The target was a DUF2513 domain-containing protein from Lactobacillaceae.

Target sequence: MKLNYEALRQVMIEMQNQPLRPKQSTIVNNVVKKGFSRSDAIYSLKQAIDGGLIDGSVEADFSNTYYFDLHDITPAGHQFIDSILEDTYWNKVKKVLKEEGIPITVPSITRTIAKIFL

Starting antibody Fv, numbered sequentially along each chain: VH: EVTLKESGPALVKPTQTLTLTCTFSGFSLTTKDNGVGWIRQPPGKALEWLANIWYDDRIHYNPSLKNRLTISKDTSKNQVVLTMTNMDPVDTATYYCARLRGPLLAVWGQGTMVTVSS VL: DIQMTQSPSSLSASVGDRVTITCLASEDIDIYLAWYQQKPGKAPKLLIYAADNLLSGVPSRFSGSGSGTDYTLTISSLQPEDFATYYCQQNLTTPYTFGGGTKVEIK

Folding the sequences together gives this model.
């Protein structure tokens, strides 16, 4: 499944807006309210955990329904948010990803942020 | 075929520590999304979740019992051990272990009855 | 903690009846609800996961529905072997709480 980096950005913003140990239903519902699909919200959560932006875990059942245990944003996740919260910063990141043909993953976005903002 | 069997004492005195062993076959605790959970059921009453341990060593405890519970695993013996301290007559129950798929209790052991009395 | 309220606590029905058991979560659990069947003297077994997915090997007369806070287990045509207690469990967050159970008795 392809990562929607706008959904990832919104997931991280929503995580910041919540207290510790937020429920995945709260995160997913609020991201969906911003106009994203439920599947993009869930996939972005999974990729954020696997990419080390969110402290938590994810398991799958027999039908690949994902079950999350969300704790907090990691130090790397806070740095990510700081670099993408302003639209002007985010637009710089997206421009580099697009112009250089970089595959969209949490690591590639993170490396691109580091190149732009040191 | 997946099977699980609980073993431990049938009778425990108040204040003593209960140790239960779950011995299982047909799956490995080293395989992604696999885990073992513990559940109890007092006679004639509803089920109560106690603790989970997953393939990657993550552990969840029921917060109401967190100070009393310890869960560990021995993947080489296909065993999970639950320890519960300061037993009380209200802890009298059938104790079950189960194979987890994600947080789902997919396959259950037969259960072991533990009576706590003077 | 998320409280799970099952209703009814017990029911009596005839073979062939449609039976409906409800489970109400104290807060939104999205779809993260499982149903278990427990026959007398036996361990529970998983029937339905993620609200509406039937576990392989479970008879098709069983179905689940719901989202958010309201969930339903339906037995479309009750059979003698369906005499059991049914439990819902939320799988959204710890503690993974169960409902109080629904005892189904066949007339």
């Amino acid at each position: 499944m392809k990562l929607n980096y706008e959904a990832l950005r919104q997931v991280m913003i929503e995580m910041q807006n919540q207290p510790l140990r937020p429920k995945q239903s709260t995160i997913v519902n609020n991201v969906v309210k911003k106009g994203f699909s439920r599947s993009d919200a869930i996939y972005s959560l999974k990729q954020a955990i696997d990419g080390g932006l969110i402290d938590g875990s994810v398991e799958a059942d027999f039908s690949n329904t994902y079950y999350f245990d969300l704790h907090d944003i990691t130090p790397a996740g806070h740095q990510f948010i700081d670099s993408i919260l302003e639209d002007t910063y985010w637009n710089k990141v997206k421009k580099v990803l697009k112009e250089e043909g970089i595959p969209i993953t949490v690591p590639s976005i993170t490396r691109t942020i580091a190149k732009i903002f040191l | 075929e997946v099977t699980l069997k609980e073993s431990g004492p049938a009778l425990v005195k108040p204040t003593q520590t209960l140790t239960l062993t779950c011995t299982f076959s047909g799956f490995s605790l080293t395989t992604k999304d696999n885990g073992v959970g513990w559940i109890r059921q007092p006679p004639g009453k509803a089920l109560e979740w106690l603790a989970n341990i997953w393939y990657d060593d993550r552990i969840h405890y029921n917060p109401s019992l967190k100070n009393r519970l310890t869960i560990s695993k021995d993947t080489s013996k296909n065993q999970v051990v639950l320890t519960m301290t300061n037993m009380d007559p209200v802890d009298t129950a059938t104790y079950y272990c189960a194979r987890l798929r994600g947080p789902l209790l997919a396959v259950w052991g037969q259960g072991t009855m533990v009576t706590v009395s003077s | 903690d998320i409280q799970m309220t099952q209703s009814p606590s017990s029911l009596s029905a005839s073979v062939g009846d449609r039976v409906t058991i409800t489970c109400l979560a104290s807060e939104d659990i999205d779809i993260y609800l499982a149903w278990y069947q427990q026959k007398p003297g036996k361990a529970p077994k998983l029937l339905i996961y993620a609200a509406d997915n039937l576990l392989s090997g479970v008879p098709s007369r069983f179905s689940g529905s719901g989202s958010g806070t309201d969930y339903t287990l339906t037995i479309s045509s009750l059979q003698p072997e369906d005499f059991a207690t049914y439990y819902c469990q939320q799988n959204l967050t710890t503690p993974y709480t169960f409902g109080g159970g629904t005892k189904v008795e066949i007339k």

All structures and binding effects described here were predicted by computation, and none was measured.

The first mutant combined heavy-chain D33→N with light-chain I31→K. D33 lay against target A60 and hydrogen-bonded to its backbone, while I31 only grazed target R38 and T65. After these changes, the predicted affinity was far lower than that of the parent, the best design so far. The complex could not be modelled reliably, so no new contacts could be read. A lysine near target R38 may have met charge repulsion, but the two changes were not separated.

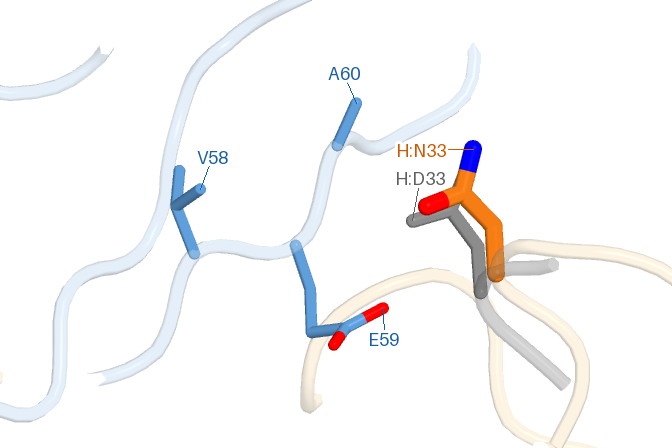
Heavy-chain D33→N beside target V58, E59 and A60, with the old side chain in gray, the new one in orange and the target residues in blue. Each close-up shows one of several predicted models, with close polar atoms joined by dashes; only those that persist from model to model count as bonds in the text.

The second mutant paired heavy-chain D33→Y, at the contact with target A60, with heavy-chain R101→F. R101, in CDR-H3, rested on target D61 and F62. This binder was predicted to hold the target far more loosely than the parent did. Y33 lay against target E59 and A60 without the backbone hydrogen bond, F101 kept the arginine's partners, and heavy-chain R58 lost its hydrogen bond to target S57. The added aromatic bulk may have been poor compensation for those polar contacts.

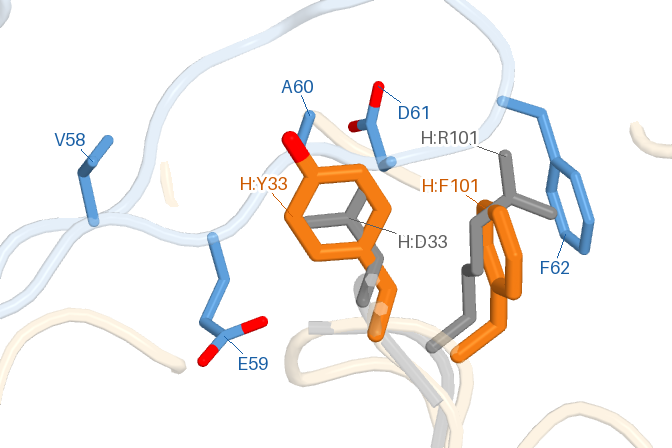
Heavy-chain D33→Y and R101→F along target residues V58 to F62.

Next, heavy-chain D33→N, again at target A60, came with light-chain T94→S, where the threonine had no consistent target contact. In the prediction these changes seemed to help, and the mutant became the parent. N33 kept the backbone bond to A60 and leaned on target E59, while heavy-chain R58 gained a salt bridge to target D69. A neutral amide probably suited the neighborhood of acidic E59 better than a carboxylate, although a contribution from S94 could not be excluded. The result also cast suspicion on light-chain I31→K in the first mutant.

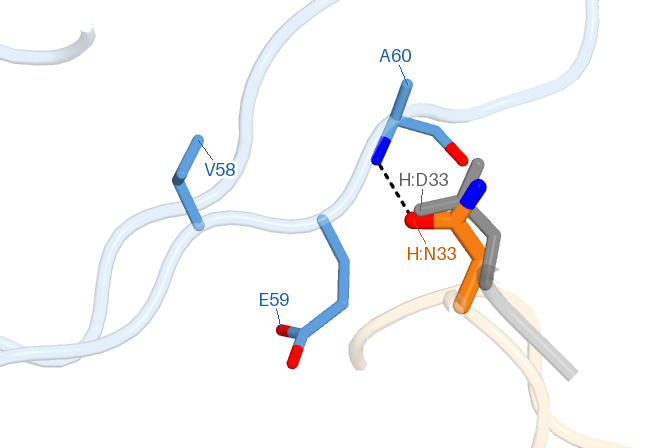
Heavy-chain D33→N with target V58, E59 and A60.

Heavy-chain G102→D was then tried with light-chain N53→P. G102 brushed target E59, and N53 made only glancing contact with target S63 and T65. Afterward, the computed affinity was far lower than the parent's. With no trustworthy model of the complex, the cause stayed open. An acid near E59 could have been repelled, and either removing a glycine or adding a proline could have distorted a loop.

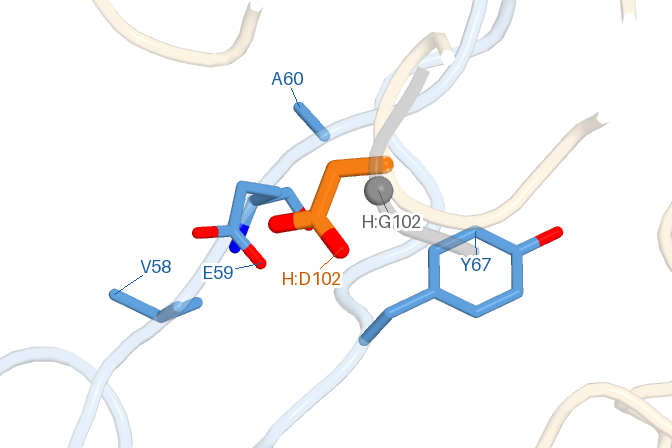
Heavy-chain G102→D, overlaid on the parent's pose, near target V58, E59, A60 and Y67.

Another mutant joined heavy-chain N33→W to light-chain Y49→I. N33 touched target E59 and bonded to the A60 backbone. Y49, a framework residue, covered target D61, F62 and S63 and hydrogen-bonded to S63. The binder was expected to grip the target far more loosely than the parent did. No dependable binding arrangement emerged. Tryptophan may have been too large for its site, and isoleucine lacked both the ring and the hydroxyl of Y49, so either could have been responsible.

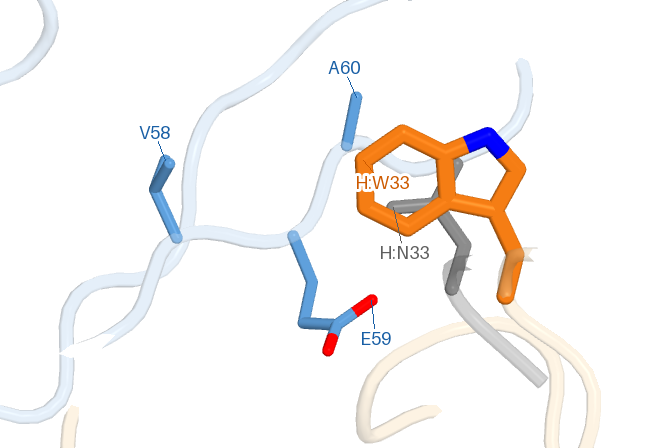
Heavy-chain N33→W near target V58, E59 and A60.

Light-chain Y32→R was made alone. This CDR-L1 tyrosine sat against target Q24 and Y67, with hydrogen bonds to Q24 and the backbone of Y66. The change seemed to hurt predicted binding badly. R32 still reached Y66 and Y67 but let go of Q24, and heavy-chain K32 and N33 lost their bonds to the target backbone. A flexible, charged side chain was probably a poor substitute for a flat ring bridging separate stretches of the target, especially with target R38 nearby.

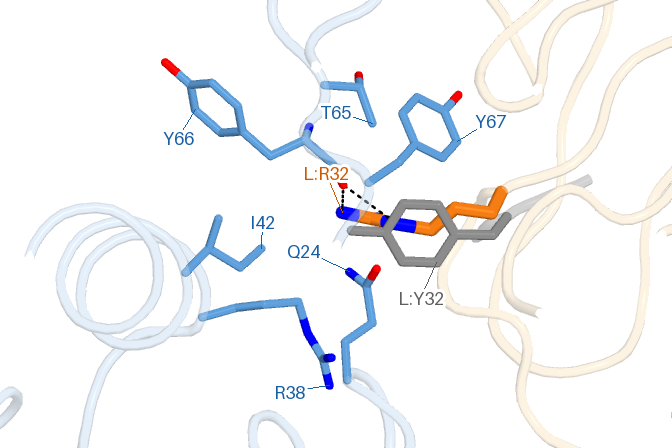
Light-chain Y32→R among target Q24, R38, Y66 and Y67.

Heavy-chain Y55→H and R101→L followed together. In the parent, Y55 leaned on target E59, while R101 bonded to the backbone of target A60 and D61 and rested on F62. After the changes, the predicted affinity was higher, and both were carried into a new parent. H55 hydrogen-bonded to E59, and L101 lay against D61 and F62 without the arginine's backbone bonds. The gain could have come from a polar partner for the glutamate, a compact hydrophobic neighbor for the phenylalanine, or both.

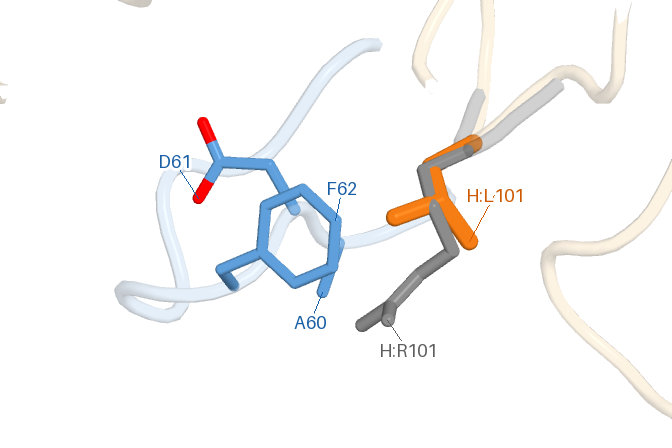
Heavy-chain R101→L beside target A60, D61 and F62.

Light-chain Y32→R was repeated in this parent, where the tyrosine still engaged target Q24, Y66 and Y67. The modelled binder held on far more loosely than the parent did. This time it could not be placed on the target with confidence. The same result in two backgrounds strengthened the case that arginine did not suit this site.

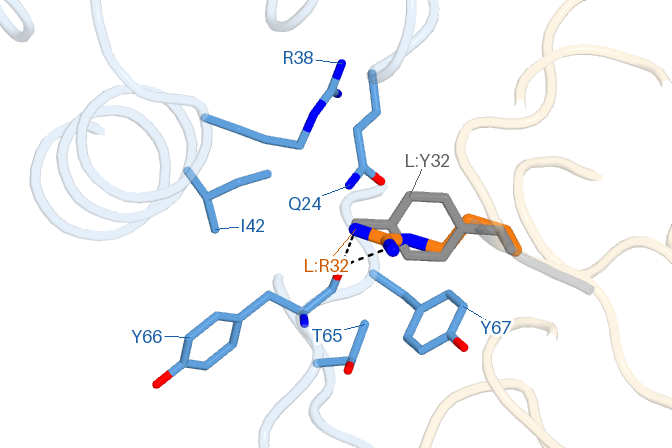
Light-chain Y32→R with target Q24, R38, Y66 and Y67.

The next mutant carried heavy-chain K32→V and N33→M. K32 only skimmed target V58, whereas N33 touched target E59 and bonded to the A60 backbone. The pair seemed to do great harm to computed binding. The modelled complex was too uncertain to interpret. Methionine could not have reproduced the amide's hydrogen bonding, a plausible cause, but the valine's share was unknown.

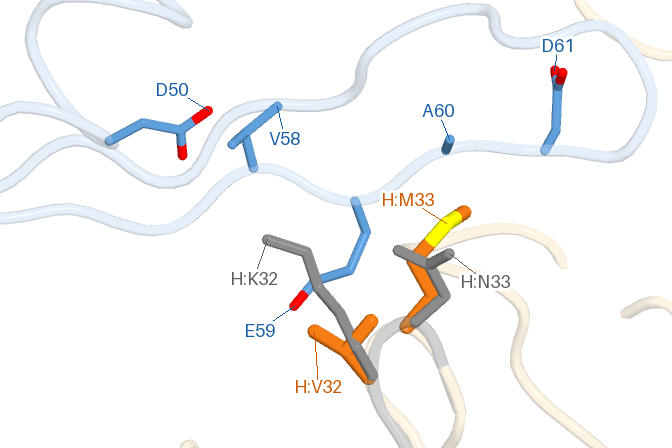
Heavy-chain K32→V and N33→M, overlaid on the parent's pose, near target V58, E59 and A60.

Light-chain Y32→V and Y49→N replaced the tyrosine facing target Q24, Y66 and Y67 and the one spanning target D61 to S63. After these changes, the predicted affinity was lower than the parent's. V32 touched only Y67, and N49 hydrogen-bonded to D61 and S63 but no longer covered F62. The smaller side chains apparently could not replace the broad surfaces of the rings, though the cost could not be divided between them.

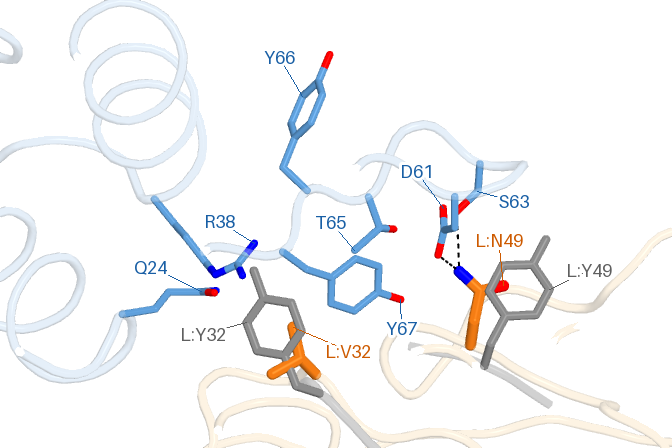
Light-chain Y32→V and Y49→N with target Q24, D61, S63, Y66 and Y67.

Heavy-chain W54→V altered a CDR-H2 residue in only marginal contact with target E59. The binder was predicted to hold the target more loosely than the parent did. V54 made no lasting contact, heavy-chain H55 lost its hydrogen bond to E59, and heavy-chain N33 traded its packing on E59 for a bond from its own backbone. The tryptophan may therefore have worked indirectly, by positioning its neighbors around the glutamate.

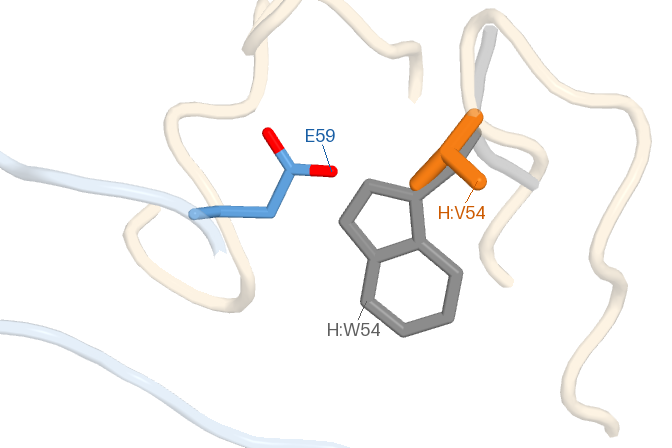
Heavy-chain W54→V near target E59.

Heavy-chain L101→F was combined with light-chain I31→K. L101 rested on target D61 and F62, and I31 on target R38. These changes seemed to hurt modelled binding severely. F101 kept the leucine's partners, K31 lost contact with R38, and light-chain Y49 lost its bond to target S63. Repulsion between lysine and arginine was a reasonable explanation, as was crowding by the larger ring. Each new residue had appeared in an earlier mutant that fared poorly, but neither was tested alone.

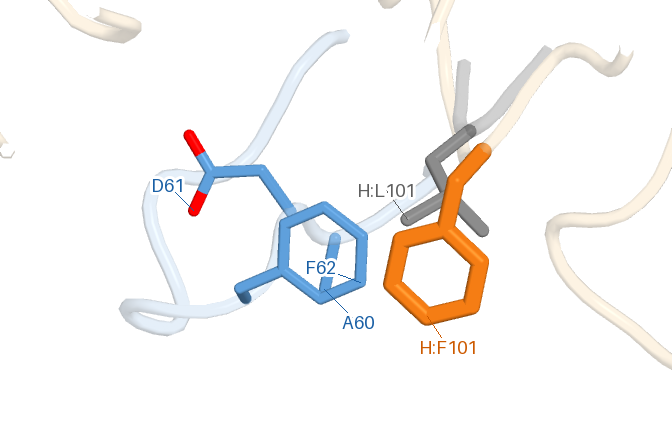
Heavy-chain L101→F beside target A60, D61 and F62.

Light-chain L92→D changed a CDR-L3 leucine that lay across target K23, Q24 and S25. After the change, the computed affinity was higher, and this mutant became the parent. D92 formed a salt bridge with K23, bonded through its own backbone to Q24, and hydrogen-bonded to the side chain and backbone of S25. The backbone of light-chain D28 also gained bonds to K23 and S25. Aspartate probably satisfied a charged, polar patch that leucine had merely covered.

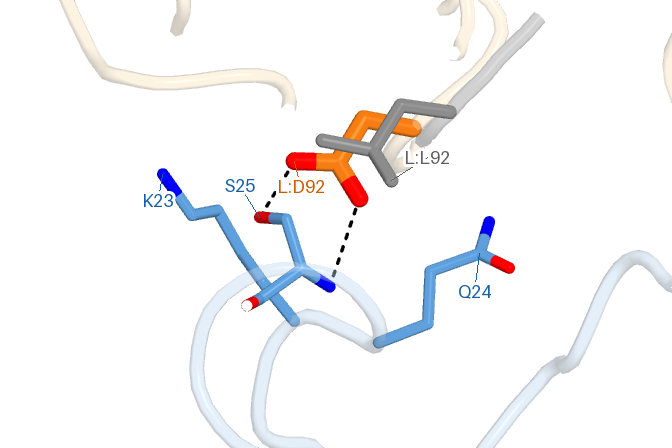
Light-chain L92→D with target K23, Q24 and S25.

Light-chain T93→A shortened the adjacent residue, which leaned on target K23. The change seemed to do essentially nothing to predicted binding, and the parent was kept. A93 still touched K23, suggesting that the threonine's hydroxyl and extra bulk added little.

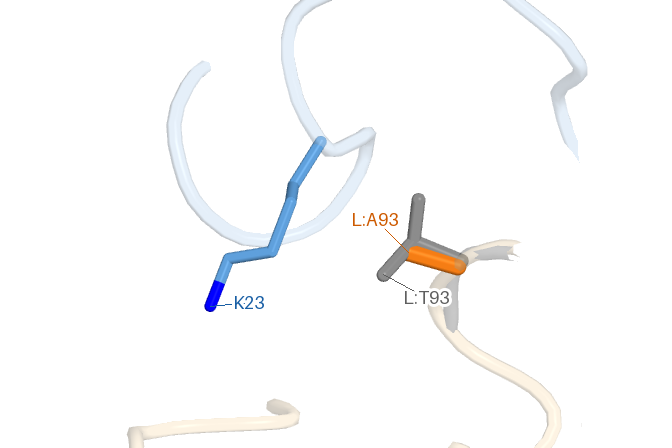
Light-chain T93→A beside target K23.

Heavy-chain N33→D restored the starting residue alongside heavy-chain H60→F. N33 contacted target E59 and the A60 backbone, and H60 hydrogen-bonded to target D69. Together the changes seemed to weaken predicted binding relative to the parent. D33 kept the backbone bond but put a negative charge against E59, while F60 touched D69 without bonding to it. Each plausibly left a target carboxylate with a less suitable neighbor.

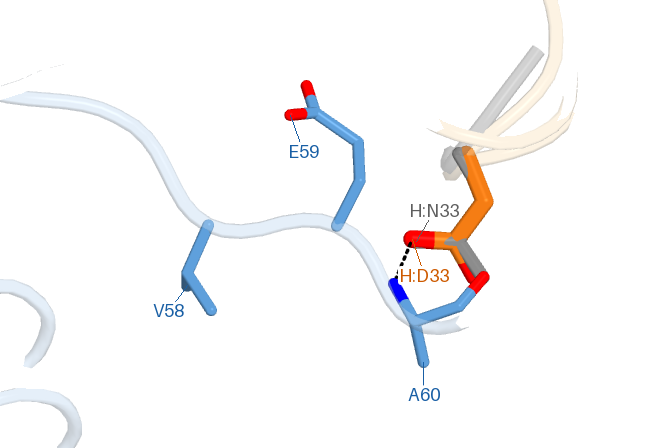
Heavy-chain N33→D near target V58, E59 and A60.

Light-chain D30→G removed a side chain that touched target S25 and formed a salt bridge with target R38. Afterward, the predicted affinity was about the same, and the parent stayed. G30 only grazed S25. Light-chain Y32 settled against S25 while losing its bond to target Y66, and heavy-chain L104 gained contact with target F62. The salt bridge may have been worth little, or the rearrangement may have offset its loss.

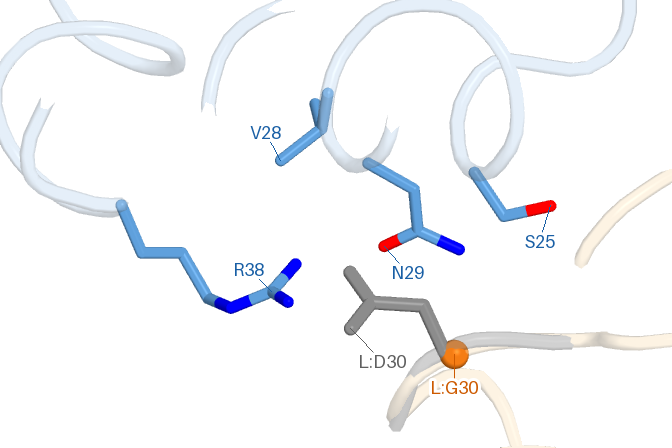
Light-chain D30→G among target S25, V28, N29 and R38.

Heavy-chain R58→H was paired with heavy-chain L104→Y. R58 hydrogen-bonded to target S57 and formed salt bridges with target E59 and D69, whereas L104 only brushed target D61 and F62. The binder was predicted to hold on far more loosely than the parent did. H58 hydrogen-bonded to E59 but made no salt bridge. Y104 bonded to target Y67, while light-chain Y32 lost its bonds to target Q24 and Y66. Losing the positive charge between the acids was probably costly, and the new tyrosine may also have disturbed Y32.

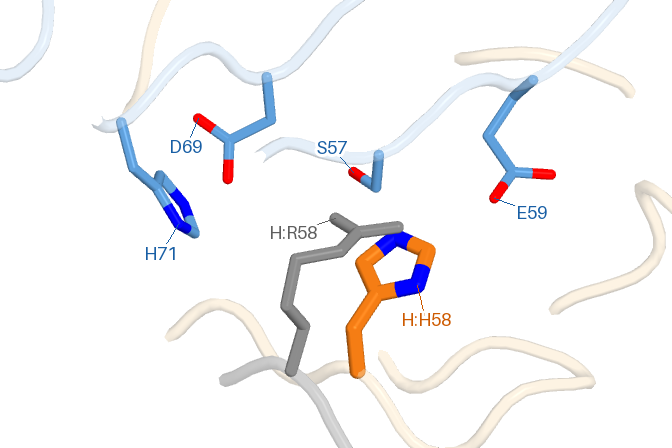
Heavy-chain R58→H with target S57, E59, D69 and H71.

The best design overall carried heavy-chain D33→N, Y55→H and R101→L with light-chain L92→D and T94→S. It was predicted to bind far better than the starting antibody, and its interface was modelled with confidence.

Final sequence: VH: EVTLKESGPALVKPTQTLTLTCTFSGFSLTTKNNGVGWIRQPPGKALEWLANIWHDDRIHYNPSLKNRLTISKDTSKNQVVLTMTNMDPVDTATYYCARLLGPLLAVWGQGTMVTVSS VL: DIQMTQSPSSLSASVGDRVTITCLASEDIDIYLAWYQQKPGKAPKLLIYAADNLLSGVPSRFSGSGSGTDYTLTISSLQPEDFATYYCQQNDTSPYTFGGGTKVEIK

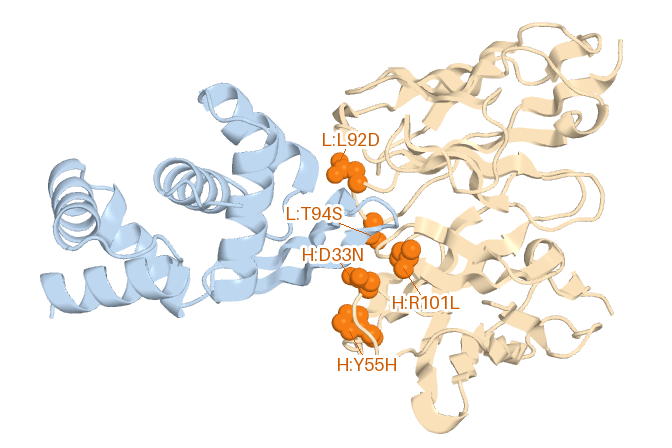
The whole final complex, with the target in pale blue, the binder in pale orange and the side chains that differ from the start as orange spheres.

The predictions favored polar or positive partners for target E59 and D69: heavy-chain R58 between the acids, H55 and H60 as hydrogen-bonding neighbors, and a neutral N33 that also reached the target A60 backbone. Heavy-chain W54 seemed to support this group. Around target F62 and Y67 they favored heavy-chain L101 and the light-chain tyrosines Y49 and Y32, and at target K23 to S25, an aspartate at light-chain position 92. The evidence was cleanest for light-chain D92 and Y32 and heavy-chain W54, where single changes were tested, while the other preferences rested on paired changes. Light-chain positions 30 and 93 tolerated smaller residues.

The predictions argued against arginine at light-chain position 32 and valine at heavy-chain position 54. With less certainty, they also disfavored bulky or acidic residues at heavy-chain position 33, an acid at heavy-chain position 102, added aromatic rings in CDR-H3, lysine beside target R38, and the loss of heavy-chain R58 or light-chain Y49.